# A nanobody against an iron complex transport system ATP-binding protein

The starting design is a 121-residue nanobody whose three binding loops, CDR1, CDR2 and CDR3, rest on a mostly helical face of an iron complex transport system ATP-binding protein from Pseudomonadota. All structures here are modeled, and every binding outcome is a prediction drawn from them, not a measurement.

Target sequence: MSITGIELSTENLALAPDGHRLVDCLNWQVKRGEFWCILGQNGVGKSSLLYALGGLLPLESGRVLLDGVPLAEWPAQELALKHGLMPQQQVDHCSCKVLATVLSGRFPDPDVIGSGNSVNHAVAHAALASVGLTHKADMDVSTLSAGERQRVALATLLVQDPALMLLDEPVAHQDASQQLAMMRFIRELASKHTVISACHDIDLAARFATHVLVLAEGRHWLGTADDVLTVDILQQAFDCRFELKVSGSARSFIPY

Starting nanobody: AVQLQASGGGFVQPGGSLRLSCAASGFGGIDLIMGWFRQAPGKEREFVSSIGIYFGNTNYADSVKGRFTISRDNSKNTVYLQMNSLRAEDTATYYCAKTFLGPGARIETYWGQGTQVTVSS

Computed backbone of the complex, before any changes:
Amino acid sequence: MSITGIELSTENLALAPDGHRLVDCLNWQVKRGEFWCILGQNGVGKSSLLYALGGLLPLESGRVLLDGVPLAEWPAQELALKHGLMPQQQVDHCSCKVLATVLSGRFPDPDVIGSGNSVNHAVAHAALASVGLTHKADMDVSTLSAGERQRVALATLLVQDPALMLLDEPVAHQDASQQLAMMRFIRELASKHTVISACHDIDLAARFATHVLVLAEGRHWLGTADDVLTVDILQQAFDCRFELKVSGSARSFIPY
Amino acid sequence: AVQLQASGGGFVQPGGSLRLSCAASGFGGIDLIMGWFRQAPGKEREFVSSIGIYFGNTNYADSVKGRFTISRDNSKNTVYLQMNSLRAEDTATYYCAKTFLGPGARIETYWGQGTQVTVSS
């Protein structure tokens, strides 16, 4: 079995992006092929942590390592090939066609320098088709809905095919049926990649993630989804009561 | 070994129906799309229909919209093409194709064996 993911770890990681401490003393090991969901209340630091793991936010202290090498020690070109980010909100850097945005996933890879434009376009069209946006390839990205822009970002990641995928609320703008489709797809991507996703939905994380990191003010819990997703931990992290319902292997945590 | 086995072709009168199936096996990587293409004698291969593996999104060539329906059986890794209201111009060899994210970190398309569809009175 070929596993193209990467190991990620943190050593005594702390984040305080606006002077407000969000994450403190995080010691975390993410192995190849694991799918981690970061859970917690809004504003607890899920997105900030995700961006810090990608090298897009400065750390208060500690460090992030990929395959045992600190982010700062990776050559920039190699690092760009190793990870990809789906942000929560797409920033409109320019008025670009959907196809051009998806094609940008191929640009960091020097091994495609000899490839013809028709091959890259065929790949980008296939990625768009896989996320249901075939008919929008020639549209301007700015005209898309938030959910459609999320799918463009996913297609761009498919074209990039990074070892580490960082997904910020990948289902937030999808309707209920499409949330399940998206999570099934992300779980399958984890068979080849290392995937870390910030999520709000505890039940989706319980259903699809292999591991979870639960953030709360001044605390965190990490481990397998089965070990960490308990009524006791969730009540502490979300500051409300939960009832656990089990149907076969499925678990639902119902706040009351 | 990777296999895409298309079946269900045959002879049919104009206005008739056929159902093609395509079973996939032996693929590594992550499946993205399955679909159908066709090639009439002396013509280039043309797109017919496709279905996305995870979102279930379908696409159809204009020439077959409203007459053909693509569907998928997740449990059997099998894609079907229901062809209704067949016309003489639908006569072609029909090929199944799969697009997937392969081990080489690239999206690839694999073409299966074709099945013959003949529409004639």
């Amino acid at each position: 079995m070929s596993i193209t993911g990467i190991e990620l770890s943190t050593e005594n990681l702390a984040l305080a992006p606006d002077g407000h401490r969000l994450v403190d003393c995080l010691n975390w090991q993410v192995k190849r092929g694991e799918f981690w969901c970061i859970l917690g209340q809004n504003g607890v630091g899920k997105s900030s942590l995700l961006y810090a793991l990608g090298g897009l936010l400065p750390l208060e202290s500690g460090r992030v390592l990929l395959d045992g090498v600190p982010l700062a020690e990776w050559p920039a070109q190699e690092l760009a090939l190793k990870h990809g980010l789906m942000p929560q909100q797409q920033v409109d850097h320019c008025s670009c066609k959907v196809l051009a945005t998806v094609l940008s996933g191929r640009f960091p890879d020097p091994d495609v320098i000899g490839s013809g434009n028709s091959v890259n376009h065929a790949v980008a069209h296939a990625a768009l088709a896989s996320v249901g946006l075939t008919h929008k390839a020639d549209m301007d990205v700015s005209t898309l809905s938030a959910g459609e822009r999320q799918r463009v970002a996913l297609a761009t990641l498919l074209v990039q095919d990074p070892a580490l995928m960082l997904l910020d609320e990948p289902v937030a703008h999808q309707d209920a049926s499409q949330q399940l489709a998206m999570m099934r797809f992300i779980r399958e991507l984890a068979s080849k990649h290392t995937v870390i996703s910030a999520c709000h939905d505890i039940d989706l994380a319980a259903r699809f993630a292999t591991h979870v990191l639960v953030l709360a003010e001044g605390r965190h819990w990490l481990g397998t989804a089965d070990d960490v997703l308990t009524v006791d931990i969730l009540q502490q992290a979300f500051d409300c009561r939960f009832e656990l319902k089990v149907s076969g292997s499925a678990r639902s945590f119902i706040p009351y | 070994a990777v296999q895409l086995q298309a079946s269900g072709g045959g002879f049919v009168q104009p206005g008739g129906s056929l159902r093609l199936s395509c079973a996939a096996s032996g693929f590594g990587g992550i499946d993205l799309i399955m679909g159908w293409f066709r090639q009439a004698p002396g013509k280039e291969r043309e797109f017919v229909s496709s279905i996305g593996i995870y979102f279930g999104n379908t696409n159809y060539a204009d020439s077959v919209k409203g007459r053909f329906t693509i569907s998928r059986d997740n449990s059997k890794n099998t894609v079907y093409l229901q062809m209704n209201s067949l016309r003489a111009e639908d006569t072609a060899t029909y090929y199944c194709a799969k697009t997937f994210l392969g081990p080489g970190a690239r999206i690839e398309t694999y073409w299966g064996q074709g099945t013959q569809v003949t529409v004639s009175s």

Numbering runs sequentially along each chain, not by an antibody scheme. In CDR1, Ile30 lies against target Glu188, Leu189 and Lys192, while Ile33 meets the helix around target Ala129. CDR2 sets Tyr54 against target Phe185 and Phe55 against target Val131 and Met182. In CDR3, Ile107 touches target Val123, Ala127 and Leu158. Each mutant is compared with the baseline, the best design so far.

## CDR1 and the helix around target Ala129

Q: In which direction does I33T shift predicted affinity?

A: Downward; affinity likely drops. Binder Ile33 covers target Ala126, Ala129 and Ser130, whereas the smaller, more polar threonine holds no lasting contact. CDR3 trades some contacts for others, including new backbone hydrogen bonds to target Arg106 and Asp161, but this apparently cannot compensate.

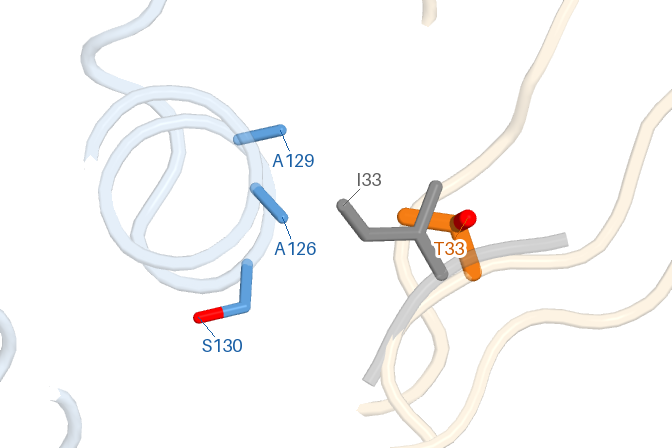
I33T beside target Ala126, Ala129 and Ser130, with the old side chain gray, the new one orange and target residues blue. The close-ups each come from a single predicted structure, whose polar contacts are dashed; only those that persist from model to model count as bonds in the text.

Q: What impact does I33G have on binding strength?

A: Predicted strength falls sharply. Glycine removes the side chain altogether, and the mutant cannot be placed reliably on the target. Together with threonine, this suggests that the small target residues here need a sizable nonpolar partner.

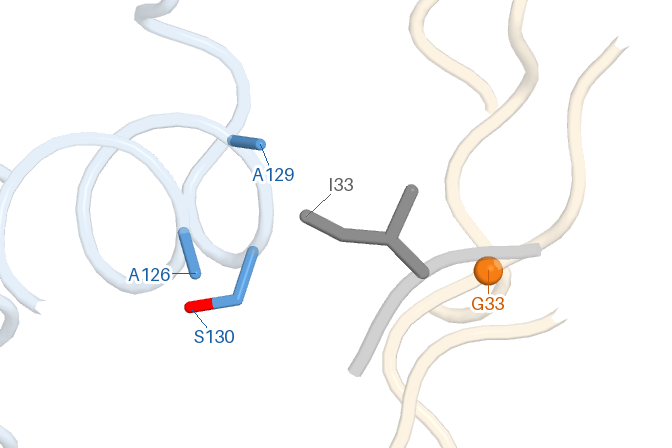
I33G beside target Ala126, Ala129 and Ser130.

## CDR2 and the neighboring loops

Q: Is the Y54K mutant worse at binding than the baseline?

A: Yes, it is predicted to be far worse. Binder Tyr54 rests against target Arg184, Phe185 and Glu188; with lysine, no dependable binding position emerges. A flexible, charged chain is probably a poor substitute for a broad ring.

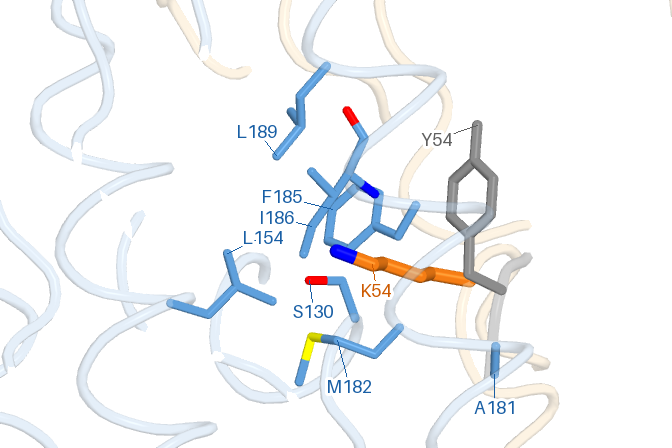
Y54K laid onto the earlier design's pose, near target Ala181, Met182 and Phe185.

Q: Does Y54F/R106V affect how the nanobody binds?

A: It seems to: predicted binding weakens greatly. The mutations remove the hydroxyl of binder Tyr54 and the positive charge of binder Arg106, which sits near the target's own Arg106. Easing that repulsion sounds helpful, but the modeled complex is uncertain, and neither mutation can be blamed alone.

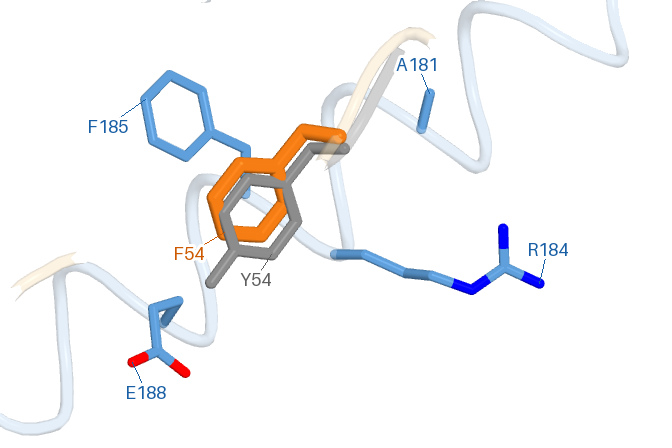
Y54F beside target Arg184, Phe185 and Glu188.

Q: What happens to binding with P103Y?

A: Very little; predicted binding is roughly unchanged, so proline stays. Both side chains only graze target Lys192, which probably leaves the added ring little to do.

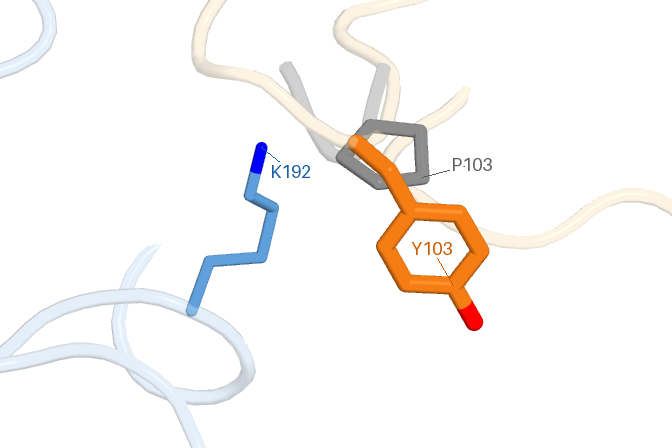
P103Y beside target Lys192.

Q: What is the expected outcome of N57D relative to the baseline?

A: Binding likely improves, and this mutant becomes the baseline. Aspartate keeps the contact with target Gly132 but loses asparagine's hydrogen bond to the backbone of target Ala129, while binder Leu101 leaves target Asp161. These contacts do not explain the gain, though the negative charge may suit nearby target Arg151.

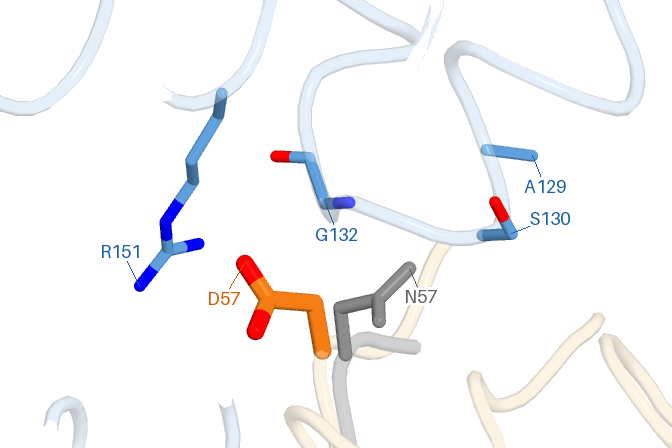
N57D beside target Ala129, Gly132 and Arg151.

Q: Which way does D57Y move predicted affinity?

A: Steeply downward. Where aspartate touches target Gly132, tyrosine also reaches Val131 and hydrogen-bonds to Arg151. However, binder Phe55 loses target Arg151, and binder Ile33 loses target Ala126. The bulky, neutral ring may unsettle its neighbors more than its new contacts repay.

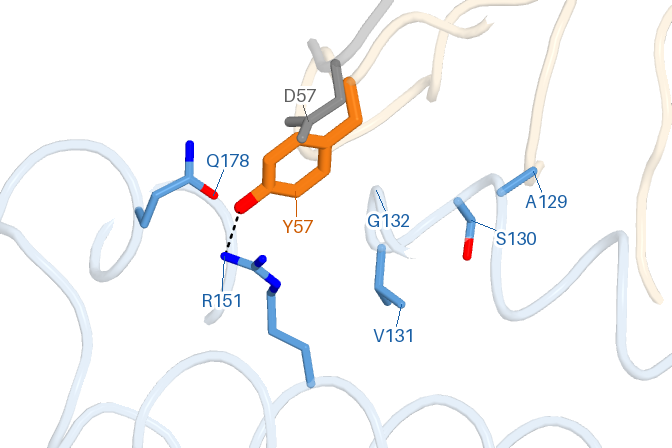
D57Y beside target Val131, Gly132 and Arg151.

Q: How does F55R/G102K change binding strength?

A: Computed strength decreases greatly, and no convincing bound arrangement remains. Binder Phe55 normally nestles among target Val131, Arg151, Ala181 and Met182, while binder Gly102 has no stable partner in this baseline. Arginine plausibly suits that largely nonpolar site poorly, especially beside another arginine, but the lysine may also contribute.

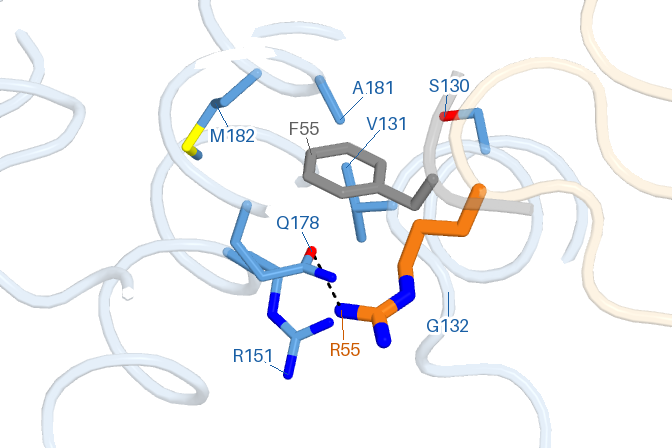
F55R among target Val131, Arg151, Ala181 and Met182.

Q: Does I30D/G102W bind less well than the baseline?

A: Yes, it is predicted to be worse. Binder Asp30 gives up isoleucine's contacts with target Glu188, Leu189 and Lys192, hydrogen-bonding to target His193 but approaching the like-charged Asp161. Binder Trp102 merely brushes that same aspartate. The nanobody also shifts, and the two mutations' effects cannot be separated.

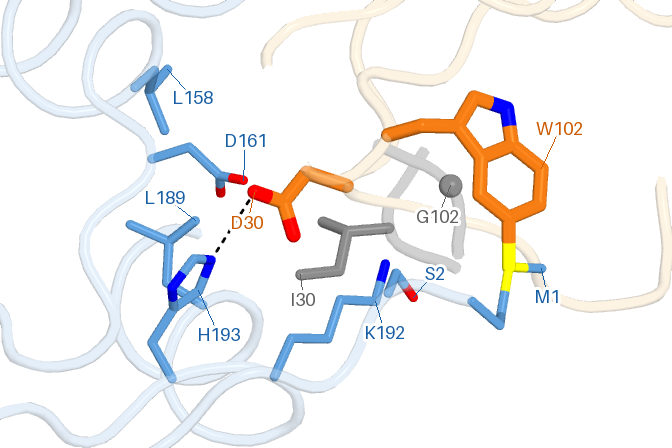
I30D/G102W near target Asp161, Leu189, Lys192 and His193.

Q: Does D57N/P103A make a difference to binding?

A: It appears to: modeled binding weakens. Binder Asn57 regains its hydrogen bond to the backbone of target Ala129, and neither proline nor alanine at 103 holds a contact. The earlier N57D result points to the loss of aspartate as the likely cause.

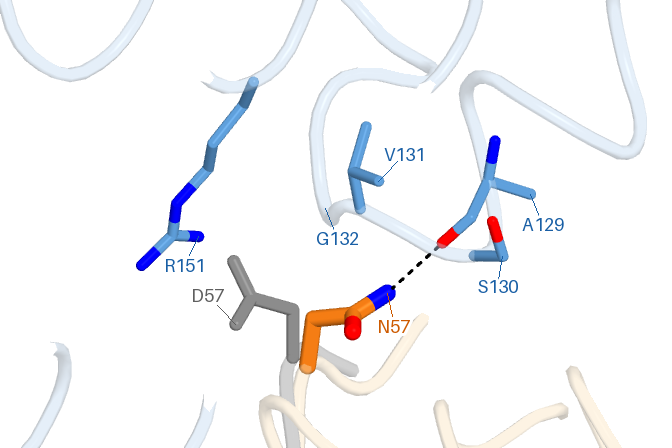
D57N beside target Ala129, Gly132 and Arg151.

## CDR3 against target Val123

Q: In which direction does I107V shift affinity?

A: Downward, by prediction. Valine keeps target Val123 and exchanges Ala127 for Ala126, while binder Ile33 loses target Ala126 and Ser130. Being one carbon smaller, valine may support the loops less well against this helix.

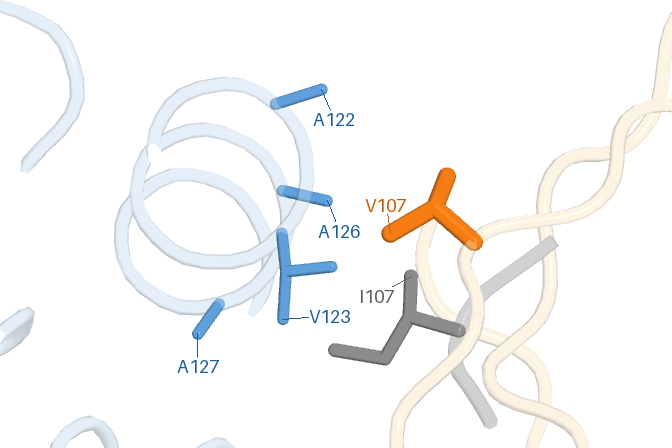
I107V beside target Val123, Ala126 and Ala127.

Q: What is the impact of I107L on binding strength?

A: Predicted strength increases, and I107L joins N57D in the baseline. Isoleucine touches target Val123 and Ala127, whereas leucine spans Ala122, Val123 and Ala126. The nanobody shifts, and its Phe55 gains target Gly132 and Gln178. Leucine is the same size but branches farther from the backbone, so shape probably makes the difference.

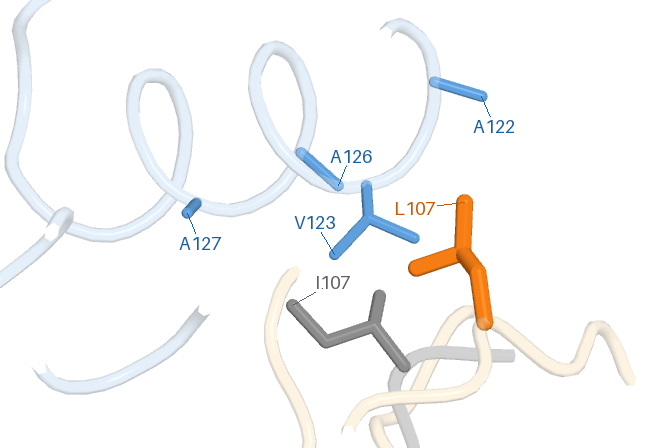
I107L beside target Ala122, Val123, Ala126 and Ala127.

## CDR2 from target Thr134 to Phe185

Q: Is D57P a poorer binder than the baseline?

A: Yes, it is predicted to be far poorer. In the shifted baseline, binder Asp57 hydrogen-bonds to the backbone of target Leu133 and Thr134 and to the Thr134 side chain. Proline's ring cannot make these bonds and touches only target Gly132; its rigidity may also strain CDR2.

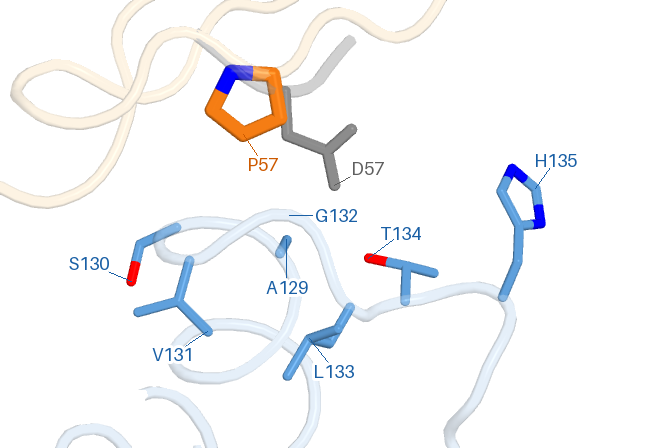
D57P beside target Gly132, Leu133 and Thr134.

Q: Does F55Y alter binding?

A: It seems to: predicted binding weakens. Tyrosine keeps target Val131, Arg151 and Ala181 but loses Gly132, Gln178 and Met182. Binder Asp57 also loses its hydrogen bonds to the target loop, suggesting that one extra hydroxyl disturbs the fit of both residues.

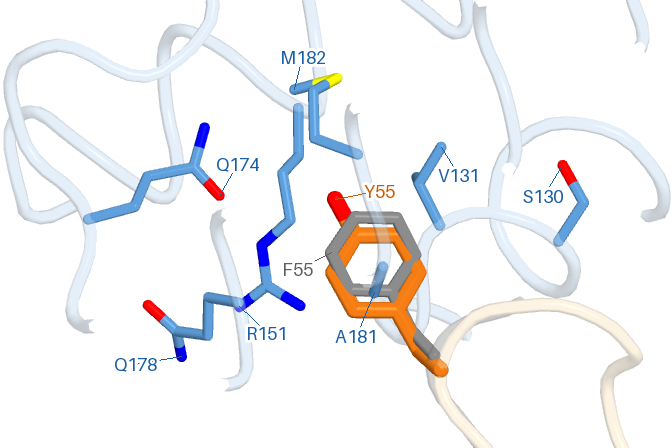
F55Y among target Val131, Arg151, Ala181 and Met182.

Q: What happens if we go with Y54L?

A: Modeled binding gets much weaker. Leucine keeps target Phe185 but leaves Glu188 for Val131 and Met182, and binder Ile30 trades target Glu188 and Lys192 for Phe185 and His193. Nonpolar character alone apparently cannot replace tyrosine's flat ring.

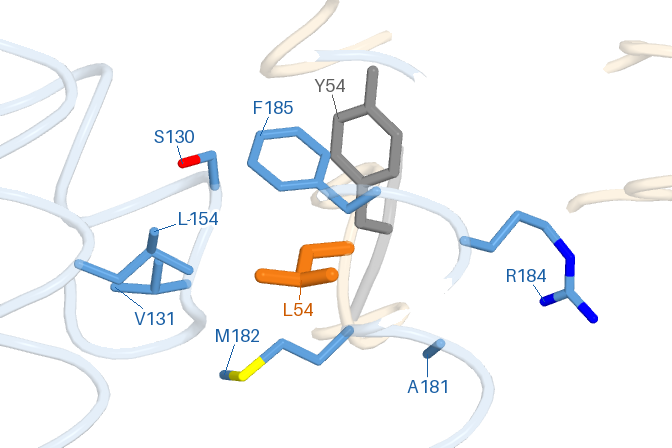
Y54L near target Val131, Met182 and Phe185.

## The loops near target Leu158 and Lys192

Q: What outcome is expected for F27D/A105V?

A: Predicted binding is comparable, and the baseline stays. Binder position 27 swaps contact with target Met1 for a salt bridge to Lys192. Binder Val105 adds contact with target Arg106, but CDR3 loses backbone hydrogen bonds to target Asp161. The gains and losses may cancel.

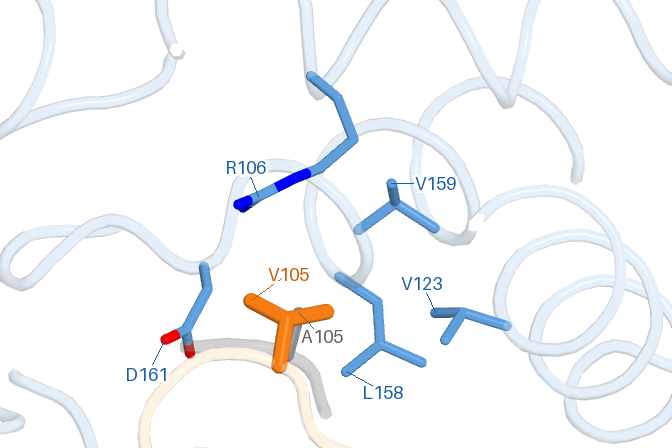
A105V beside target Arg106, Val159 and Asp161.

Q: Which way does L101M/G102M shift predicted affinity?

A: Upward; affinity likely rises, and both mutations are kept. Binder Met101 retains leucine's contact with target Leu158 and also reaches Val123. Binder Met102 loses glycine's backbone hydrogen bond to target Lys192 and only skims Asp161, while binder Asp31 nears the like-charged target Glu188. Met101's longer reach is a plausible explanation, but neither mutation is tested alone.

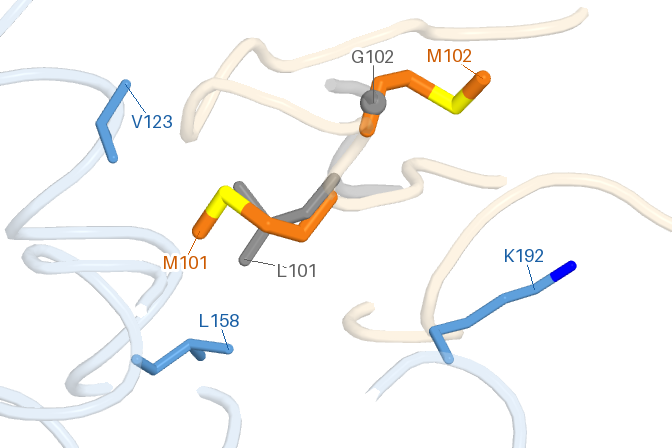
L101M/G102M near target Val123, Leu158 and Lys192.

## The whole interface

The best design overall carries N57D/L101M/G102M/I107L. It is predicted to bind far better than the start, with a confidently modeled interface.

Final nanobody: AVQLQASGGGFVQPGGSLRLSCAASGFGGIDLIMGWFRQAPGKEREFVSSIGIYFGDTNYADSVKGRFTISRDNSKNTVYLQMNSLRAEDTATYYCAKTFMMPGARLETYWGQGTQVTVSS

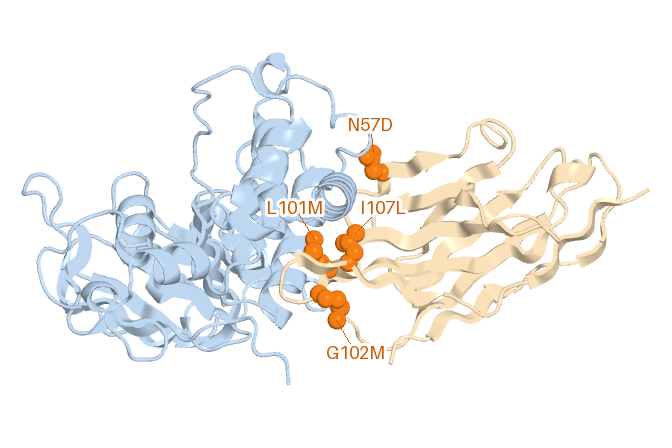
The final complex, with the target pale blue, the binder pale orange and side chains that differ from the start as orange spheres.

The predictions favor nonpolar binder side chains against the target's helices: Ile30 by target Leu189, Ile33 over target Ala126 and Ala129, Leu107 by target Val123, and Met101, tested only with Met102, by target Leu158. In CDR2, they favor the rings of Tyr54 and Phe55, with a compact Asp57 accepting hydrogen bonds from the target loop at Leu133 and Thr134.

They disfavor shrinking binder positions 33 or 107, replacing Tyr54 with lysine or leucine, adding a hydroxyl to Phe55, and putting tyrosine or proline at 57. Aspartate at 30 and arginine at 55 also look best avoided, although that evidence comes only from double mutants.